# Editing a minibinder against a hemerythrin-like protein

The starting design was a 92-residue helical minibinder, resting its third and fourth helices and the loop between them against a hemerythrin-like domain-containing protein from Sporocytophaga.

Target sequence: MDFLKNEHHVIFELCYRIRVGLYQKVQTKRIKIYADLFYHEYLKPHFELEEQYIFSVFEKDNLLVKRAVSEHRKLKRLFENGDNIEGSLSLIEEVLEKHLRFEEHVLFTSLMEKTESKKILFIMPELNETLIEWPDKFWVN

Starting design: MKEAAEKLVKAASNGEDSKKAASELYEAALKEMNSDPEKAKKILEEAIYKLGQAIVDYKGSDKSKVSREQVEELAELLRAIRKIDKKLKAAQ

Structure prediction before any mutation:
């Protein structure tokens, strides 16, 4: 379980960096380049591993899983939206943060009540590395 | 390696296809990391920074948005940095 919370900490950093970039009026494309790269290299693999390992522990049609998958798909659409970059980034940081908190406070709590959870968490691949330090640190003054 | 980085940034600044230059830089970085991994990392970081600026500054209609191809090129260079960071950590 600790490795999933560590991965969520990395993803919370993305939310923070987008929020700061938007607040400081950083050129939107600078933020978008970072966000898209983070999505493809880290967040998308994180979602895929959750869907493959974590969500499979739950019964078919579980409502918590349906919500989590729906939110993964909403976030995918937000990252892929090229028409309103600033609006999409604003929604991404808000929706992603709320999604992570839902997983940690509601979905993962329910997961730990399942008998199979320990075995699944043992075999689940970890994203062992944080995203490499991004050279254009637009969130730092 | 530095020459490969300059070619990549120039291609992006001109709105030209940068895939070959990105691949050349990636391969050059993998070779340089065996002898001077810190130098290779710094060159990659500067190239990524300048490439991002070139993408932001390009005013051509085909480059008004951030393309998937450009994101993939940046990702490849970051993966090279990740390999270099592993080597640097192992050496400590």
């Amino acid at each position: 379980m600790d490795f999933l919370k560590n991965e969520h900490h990395v993803i919370f950093e993305l939310c923070y960096r987008i929020r700061v970039g938007l607040y400081q009026k950083v050129q939107t494309k600078r933020i978008k380049i970072y966000a898209d790269l983070f999505y493809h290299e880290y967040l998308k693999p994180h979602f895929e591993l959750e869907e493959q390992y974590i969500f499979s522990v739950f019964e078919k049609d579980n409502l918590l899983v349906k919500r989590a998958v729906s939110e993964h798909r909403k976030l995918k659409r937000l990252f892929e939206n090229g028409d309103n970059i600033e609006g999409s980034l604003s929604l991404i940081e808000e929706v992603l943060e709320k999604h992570l908190r839902f997983e940690e406070h509601v979905l993962f709590t329910s997961l730990m009540e399942k008998t199979e959870s320990k075995k699944i968490l043992f075999i689940m691949p970890e994203l062992n590395e944080t995203l490499i330090e991004w050279p254009d640190k637009f969130w730092v003054n | 390696m530095k020459e490969a980085a300059e070619k990549l940034v120039k291609a992006a600044s001109n709105g030209e296809d940068s895939k070959k230059a990105a691949s050349e830089l990636y391969e050059a970085a993998l070779k340089e990391m065996n002898s001077d991994p810190e130098k290779a990392k710094k060159i990659l970081e500067e190239a990524i920074y300048k490439l991002g600026q070139a993408i932001v500054d390009y005013k051509g209609s085909d480059k008004s948005k951030v393309s998937r191809e450009q994101v993939e090129e940046l990702a490849e260079l970051l993966r090279a940095i990740r390999k270099i960071d592993k080597k640097l950590k192992a050496a400590q």

The binder covered a helical stretch of the target, from Lys29 to Glu41, and a loop running from Glu129 to Asp136. Its third helix lay against Pro135 at one end and Lys29 at the other, while its fourth reached from Asp36 to Glu129. The binder's connecting loop also touched the target's Gly82 and Asp83.

Every structure and every change in binding described here was computed, not measured. Each trial edited the baseline, meaning the best design up to that point.

## Trial 1: Positions 49 and 63

Here, changing tyrosine 49 to isoleucine and lysine 63 to tryptophan sharply lowered predicted binding. The binder's Tyr49 had rested on the target's Pro135 and Asp136, and its Lys63 had a backbone hydrogen bond with the target's Lys29. The variant had no reliable pose, so its contacts could not be read, and either edit may have been responsible. Both were dropped.

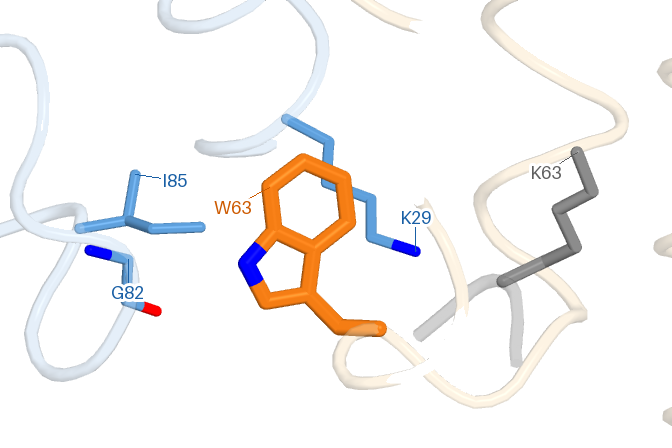
Lysine 63 to tryptophan, laid onto the earlier pose near Lys29, Gly82 and Ile85, with the old side chain gray, the new one orange and the target's residues blue. These views use one predicted model apiece and draw its polar contacts as dashes; the description keeps to bonds found in a majority of the models.

## Trial 2: Position 63

Changing lysine 63 to leucine weakened modelled binding. This loop position lost its hydrogen bond and only grazed the target's Lys29 and Ile85, although the binder's Ser61 picked up a bond to Lys29. Leucine can make the same backbone bonds as lysine, so the cost may have come from a shift in the loop. Lys63 stayed.

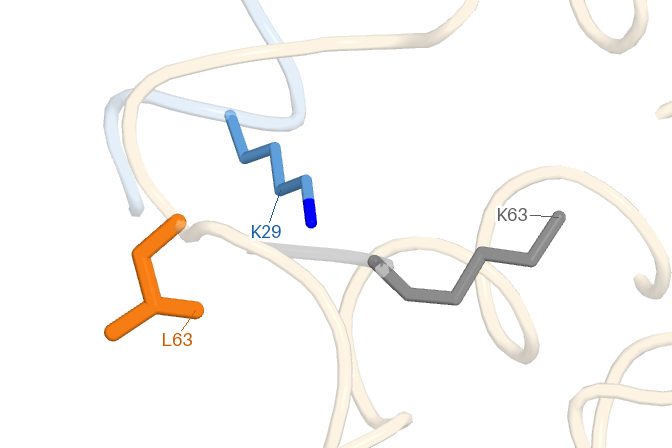
Lysine 63 to leucine near the target's Lys29, with the old binder laid onto the new pose.

## Trial 3: Position 49

Versus the baseline, tyrosine 49 to asparagine was predicted to bind far worse. Without the ring that had covered the target's Pro135 and Asp136, no dependable pose emerged. Aromatic rings stack well on proline, and a short polar side chain probably could not replace that surface. Tyr49 was retained, and its loss might also explain the first trial.

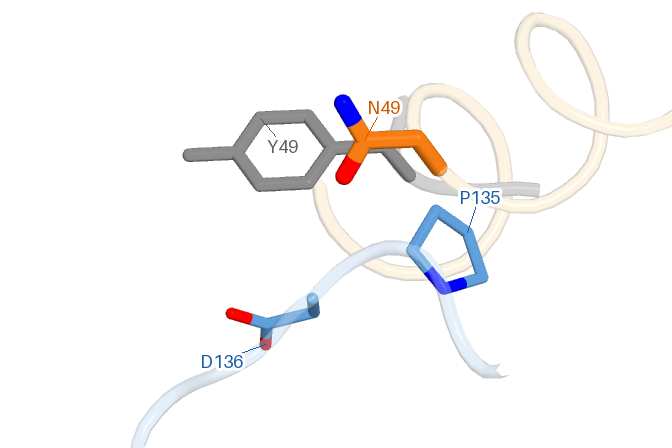
Tyrosine 49 to asparagine beside the target's Pro135 and Asp136.

## Trial 4: Positions 55 and 56

Predicted affinity went down steeply with isoleucine 55 to lysine and valine 56 to alanine. These third-helix residues had packed against the target, Ile55 on Ile33 and Val56 on Lys29 and Arg30. The variant could not be placed with confidence. Adding positive charge near a basic patch and trimming a nonpolar contact are both plausible causes, and neither edit was kept.

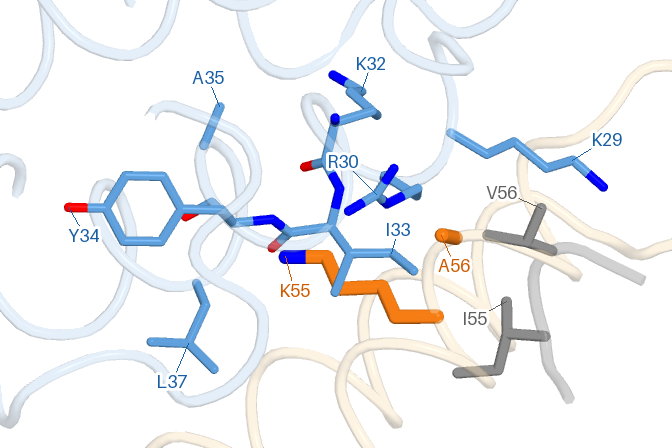
Isoleucine 55 to lysine and valine 56 to alanine, laid onto the earlier pose near the target's Lys29, Arg30 and Ile33.

## Trial 5: Positions 75 and 86

Introducing alanine 75 to arginine and lysine 86 to arginine gave much looser predicted binding. On the fourth helix, Ala75 had sat against the target's Glu41, while Lys86 had no lasting contact. Arginine beside glutamate looks attractive, but it may not have fit where a methyl group had been. With no trustworthy pose, that remained a guess, and the pair was discarded.

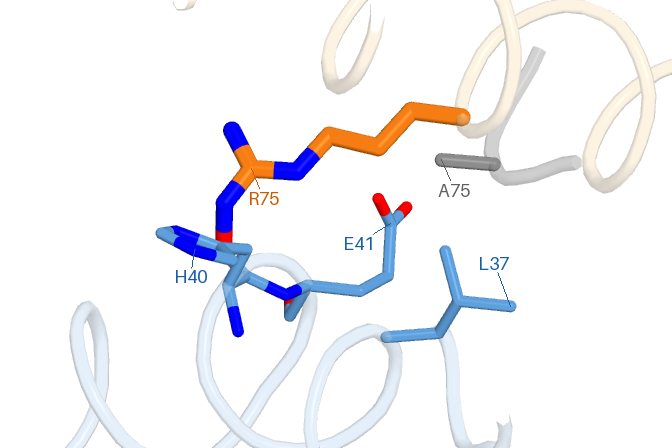
Alanine 75 to arginine near the target's Leu37, His40 and Glu41.

## Trial 6: Positions 74 and 82

For predicted binding, leucine 74 to glutamine with arginine 82 to leucine was very harmful. The binder's Leu74 had touched the target's Trp134, and its Arg82 had lain along Glu129 and Ile132, forming a salt bridge with the glutamate. The edits made a nonpolar contact polar and removed a charge pair, and their effects could not be separated. The pose became uncertain, and the baseline stood.

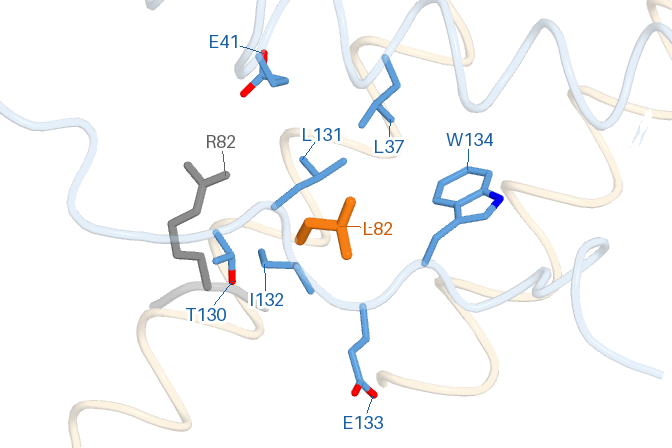
Arginine 82 to leucine, laid onto the earlier pose near the target's loop from Thr130 to Trp134.

## Trial 7: Position 79

Here, arginine 79 to lysine lowered computed binding. Arg79, on the fourth helix, had formed a salt bridge with the target's Glu41, which lysine hardly reached. The charge was the same, so arginine's extra length and broad hydrogen-bonding tip probably mattered. Arg79 remained.

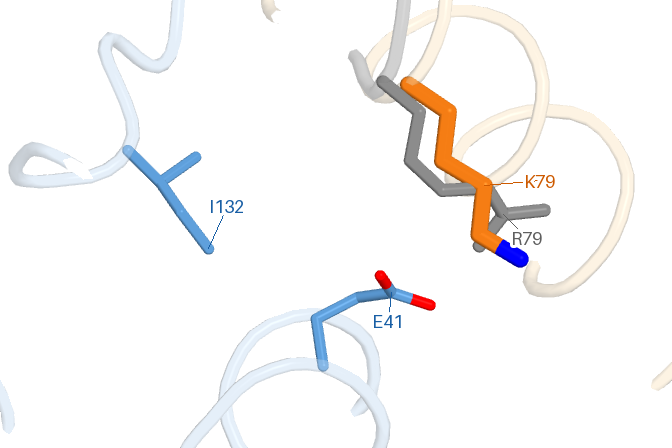
Arginine 79 to lysine near the target's Glu41 and Ile132.

## Trial 8: Positions 45 and 66

Changing glutamate 45 to phenylalanine and valine 66 to tyrosine greatly weakened predicted binding. The binder's Glu45 had leaned on the target's Pro135, and its loop residue Val66 had nestled among Lys29, Lys32 and Ile33. Either ring may have crowded its site, but there was no credible pose to check this against. Both edits were set aside.

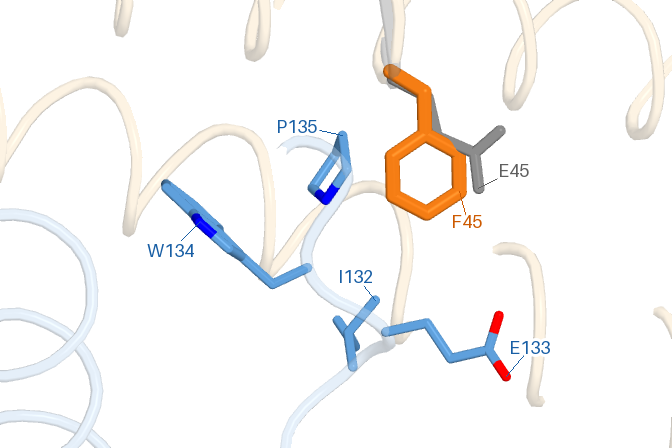
Glutamate 45 to phenylalanine, laid onto the earlier pose near the target's Ile132 to Pro135.

## Trial 9: Positions 48 and 64

Versus the baseline, isoleucine 48 to leucine with serine 64 to alanine was predicted to bind about equally well. Leu48 covered the target's Trp134 and Pro135 as isoleucine had, a reasonable result for a side chain of the same size and character. In the binder's loop, Ala64 gained a contact with the target's Ile85, while Val56 on the third helix lost one with Lys29. The baseline was unchanged.

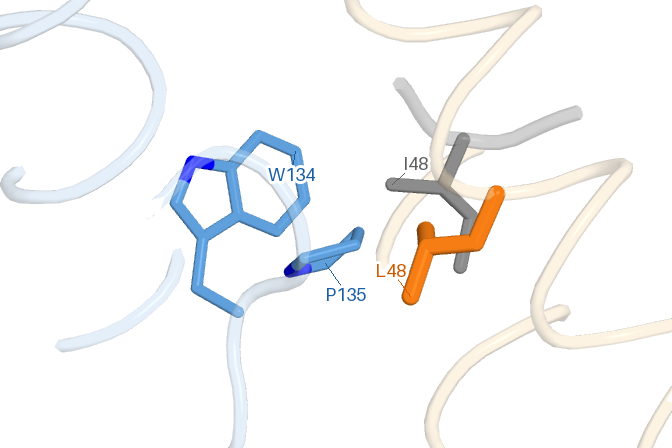
Isoleucine 48 to leucine beside the target's Trp134 and Pro135.

## Trial 10: Positions 52 and 61

Predicted affinity went up with glycine 52 to serine and serine 61 to glycine. Gly52, in the third helix, had only brushed the target's Ile33, whereas serine packed against Trp134. Loop position 61 had no stable contact before or after. Serine may have filled a small gap, or glycine may have eased the loop's turn. Both edits entered the baseline.

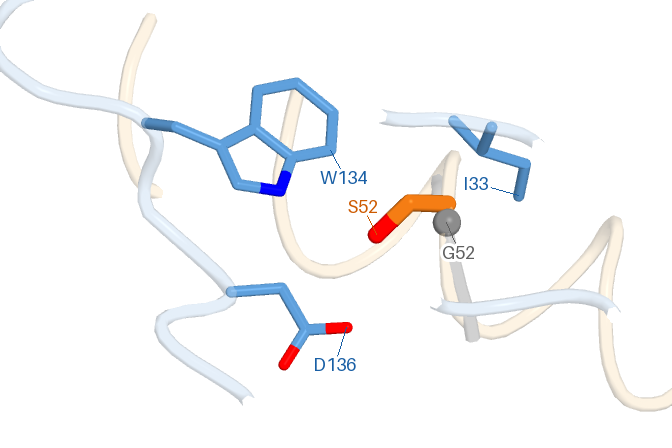
Glycine 52 to serine near the target's Ile33, Trp134 and Asp136.

## Trial 11: Position 78

Introducing leucine 78 to valine gave tighter predicted binding. This fourth-helix position kept its contact with the target's Leu37 and exchanged Trp134 for Ile132. Nearby, the binder's Ile81 met Ile132, and its Arg82 regained the salt bridge with Glu129. The binder's Ser52 moved to the target's Ile33, and both it and Leu74 left Trp134, while Ile55 lost a backbone hydrogen bond with Lys29. The shorter side chain seems to have let the surfaces settle differently, and it was carried forward.

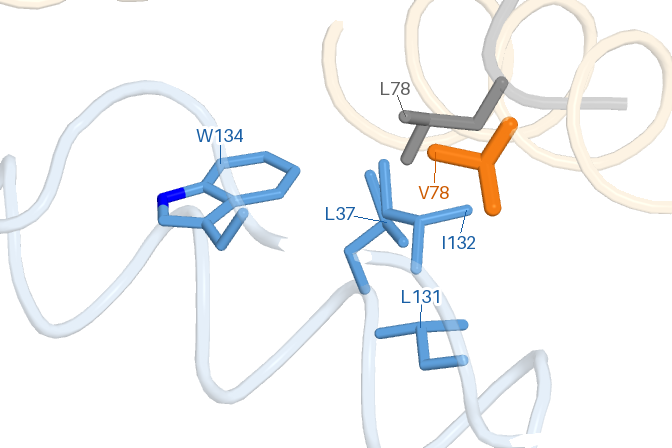
Leucine 78 to valine among the target's Leu37, Leu131, Ile132 and Trp134.

## Trial 12: Positions 48 and 71

For modelled binding, isoleucine 48 to valine with valine 71 to alanine was harmful. Val48 still reached the target's Trp134 and Pro135, but Ala71 lost the fourth helix's contact with Asp36 and Leu37 at that position. The binder's Val66 also slipped off the target's Lys29 and Lys32, and a new salt bridge from its Lys89 to Glu129 did not compensate. The gap at 71 was the likelier cause, though it was not tested alone. Neither edit stayed.

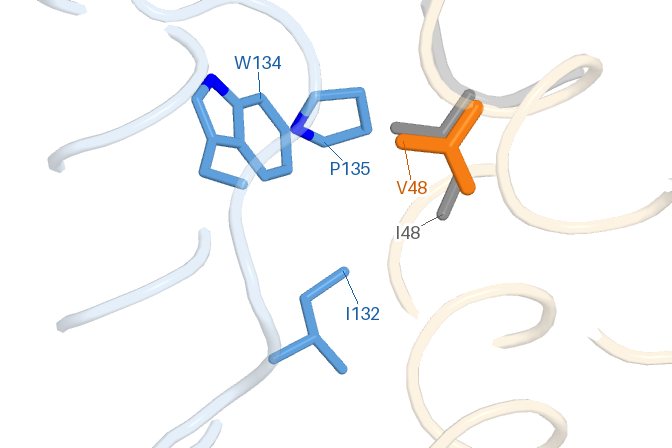
Isoleucine 48 to valine near the target's Ile132, Trp134 and Pro135.

## Trial 13: Positions 64 and 74

Here, serine 64 to threonine and leucine 74 to phenylalanine lowered predicted binding by a wide margin. Both binder residues had touched the target only lightly, Ser64 at Lys29 and Leu74 at Ile33 and Leu37. The variant had no convincing pose, which such faint contacts did little to explain. Added bulk may have disturbed the binder's own packing. The pair was dropped.

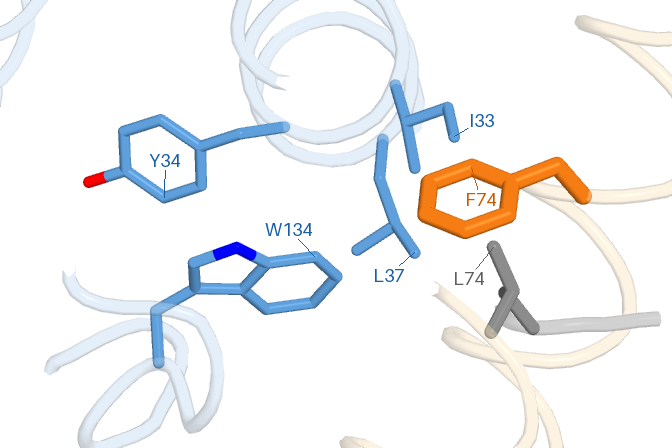
Leucine 74 to phenylalanine, laid onto the earlier pose near the target's Ile33, Tyr34, Leu37 and Trp134.

## Trial 14: Positions 81 and 82

Changing isoleucine 81 to arginine and arginine 82 to phenylalanine improved predicted binding. Ile81 had packed on the target's Ile132, whereas Arg81 lay along Glu133 and hydrogen-bonded to the backbone of Thr130 and Glu133. Phe82 gave up the salt bridge with the target's Glu129 and rested on Asn128 and Thr130. The binder's Val78 also moved to Thr130 and Leu131, and its Ile55 recovered the backbone bond with Lys29.

Arginine suits the exposed carbonyls of a loop, and a ring offers a broad packing surface, so either could have helped. The pair became part of the baseline.

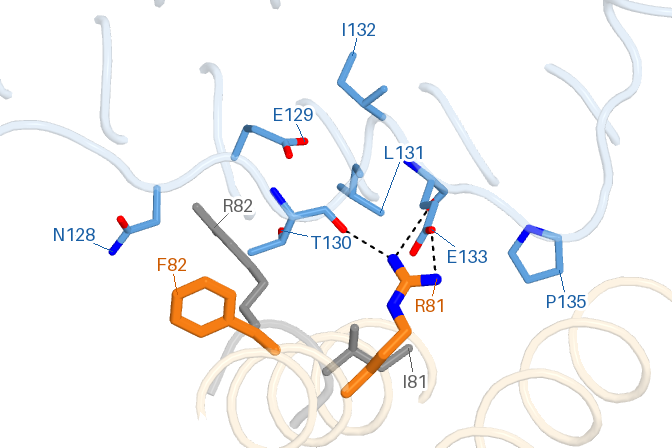
Isoleucine 81 to arginine and arginine 82 to phenylalanine beside the target's Asn128 to Glu133 and Pro135.

## Trial 15: Positions 45 and 78

Versus the baseline, glutamate 45 to tyrosine with valine 78 to leucine was predicted to bind far worse. The binder's Glu45 had just skimmed the target's Pro135, and its Val78 had sat against Thr130 and Leu131. No reliable pose remained. Restoring leucine undid an earlier gain, but a ring at 45 had also featured in trial 8, so both edits were suspect and neither was kept.

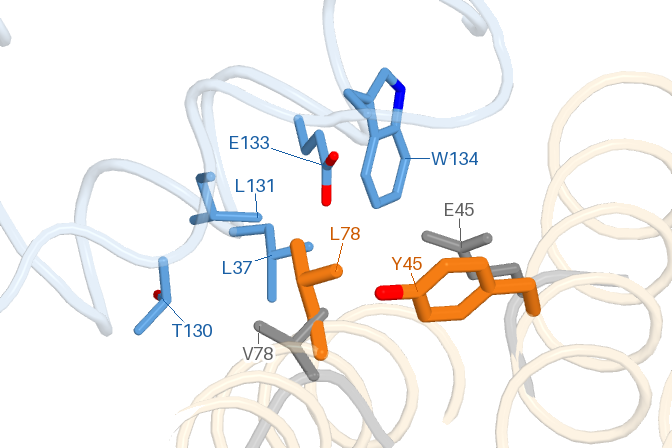
Valine 78 to leucine and glutamate 45 to tyrosine, laid onto the earlier pose near the target's Leu37, Thr130, Leu131, Glu133 and Trp134.

## Trial 16: Positions 56 and 71

Predicted affinity stayed about the same with valine 56 to isoleucine and valine 71 to isoleucine. Ile56 kept the target's Lys29 and Arg30, Ile71 kept Asp36 and Leu37, and both now reached Ile33. There seemed to be room for slightly larger side chains, but the extra contact brought no clear gain. The baseline kept its valines.

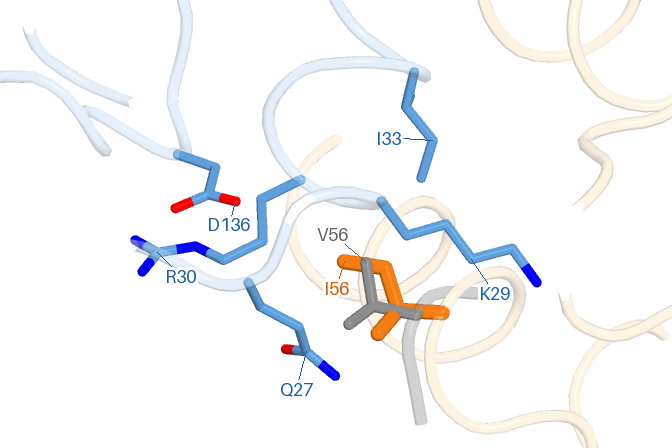
Valine 56 to isoleucine near the target's Gln27, Lys29, Arg30, Ile33 and Asp136.

## Trial 17: Positions 49 and 58

Introducing tyrosine 49 to tryptophan and tyrosine 58 to valine gave much looser predicted binding. Trp49 still covered the target's Pro135 and Asp136, while Val58, in the binder's loop, lost a faint contact with Lys29. The backbone bond to Lys29 passed from the binder's Ile55 to Gly61. These small shifts did not account for so large a drop, and both tyrosines stayed.

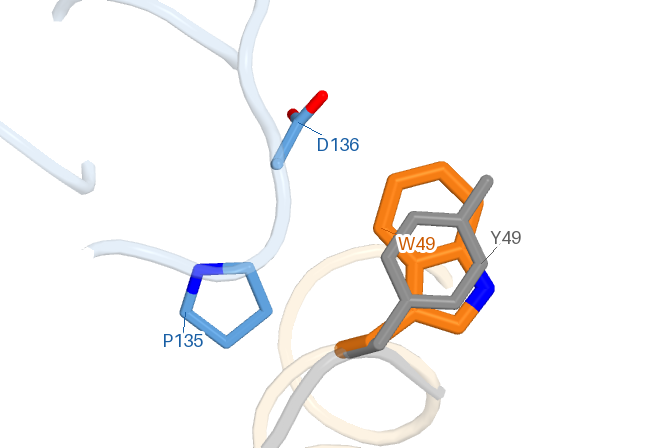
Tyrosine 49 to tryptophan beside the target's Pro135 and Asp136.

## The final design and what the target wants

The best design came from trial 14. It carried glycine 52 to serine, serine 61 to glycine, leucine 78 to valine, isoleucine 81 to arginine and arginine 82 to phenylalanine. It was predicted to bind far better than the start, with a confidently modelled interface.

Final design: MKEAAEKLVKAASNGEDSKKAASELYEAALKEMNSDPEKAKKILEEAIYKLSQAIVDYKGGDKSKVSREQVEELAELVRARFKIDKKLKAAQ

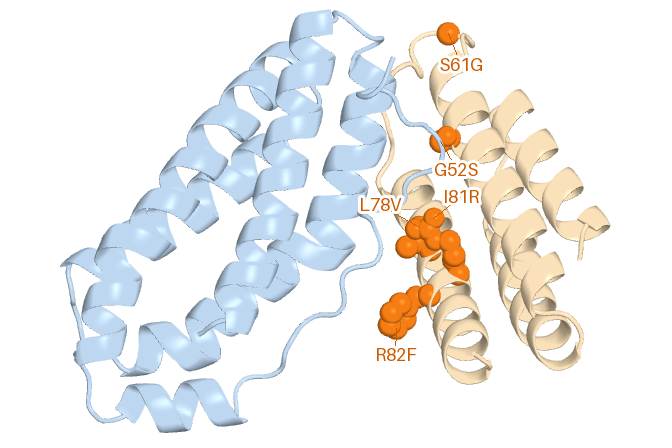
The whole final complex, with the target pale blue, the binder pale orange and the side chains that differ from the start as orange spheres.

Along the target's helical stretch, the predictions favored modest nonpolar side chains at binder positions 55, 56, 66, 71 and 74, covering Ile33, Leu37 and their charged neighbors. Around the target's Glu41, they favored a small Ala75 and a long Arg79. In the binder's loop, Lys63 fared better than leucine, and Lys65 paired with the target's Asp83.

Along the target's loop, they favored isoleucine or leucine at binder position 48 and tyrosine at 49, over Trp134, Pro135 and Asp136. Valine suited position 78, and Arg81 with Phe82 provided backbone hydrogen bonds and packing from the target's Asn128 to Glu133. Ser52 and Gly61 were likewise favored as a pair.

The clearest things to avoid, each tested alone, were asparagine at 49, leucine at 63 and lysine at 79. Evidence from paired edits was less direct, but the predictions also leaned against rings at 45, 66 and 74, charged or polar residues at 55 and 74, arginine at 75, and shrinking 56 or 71 to alanine.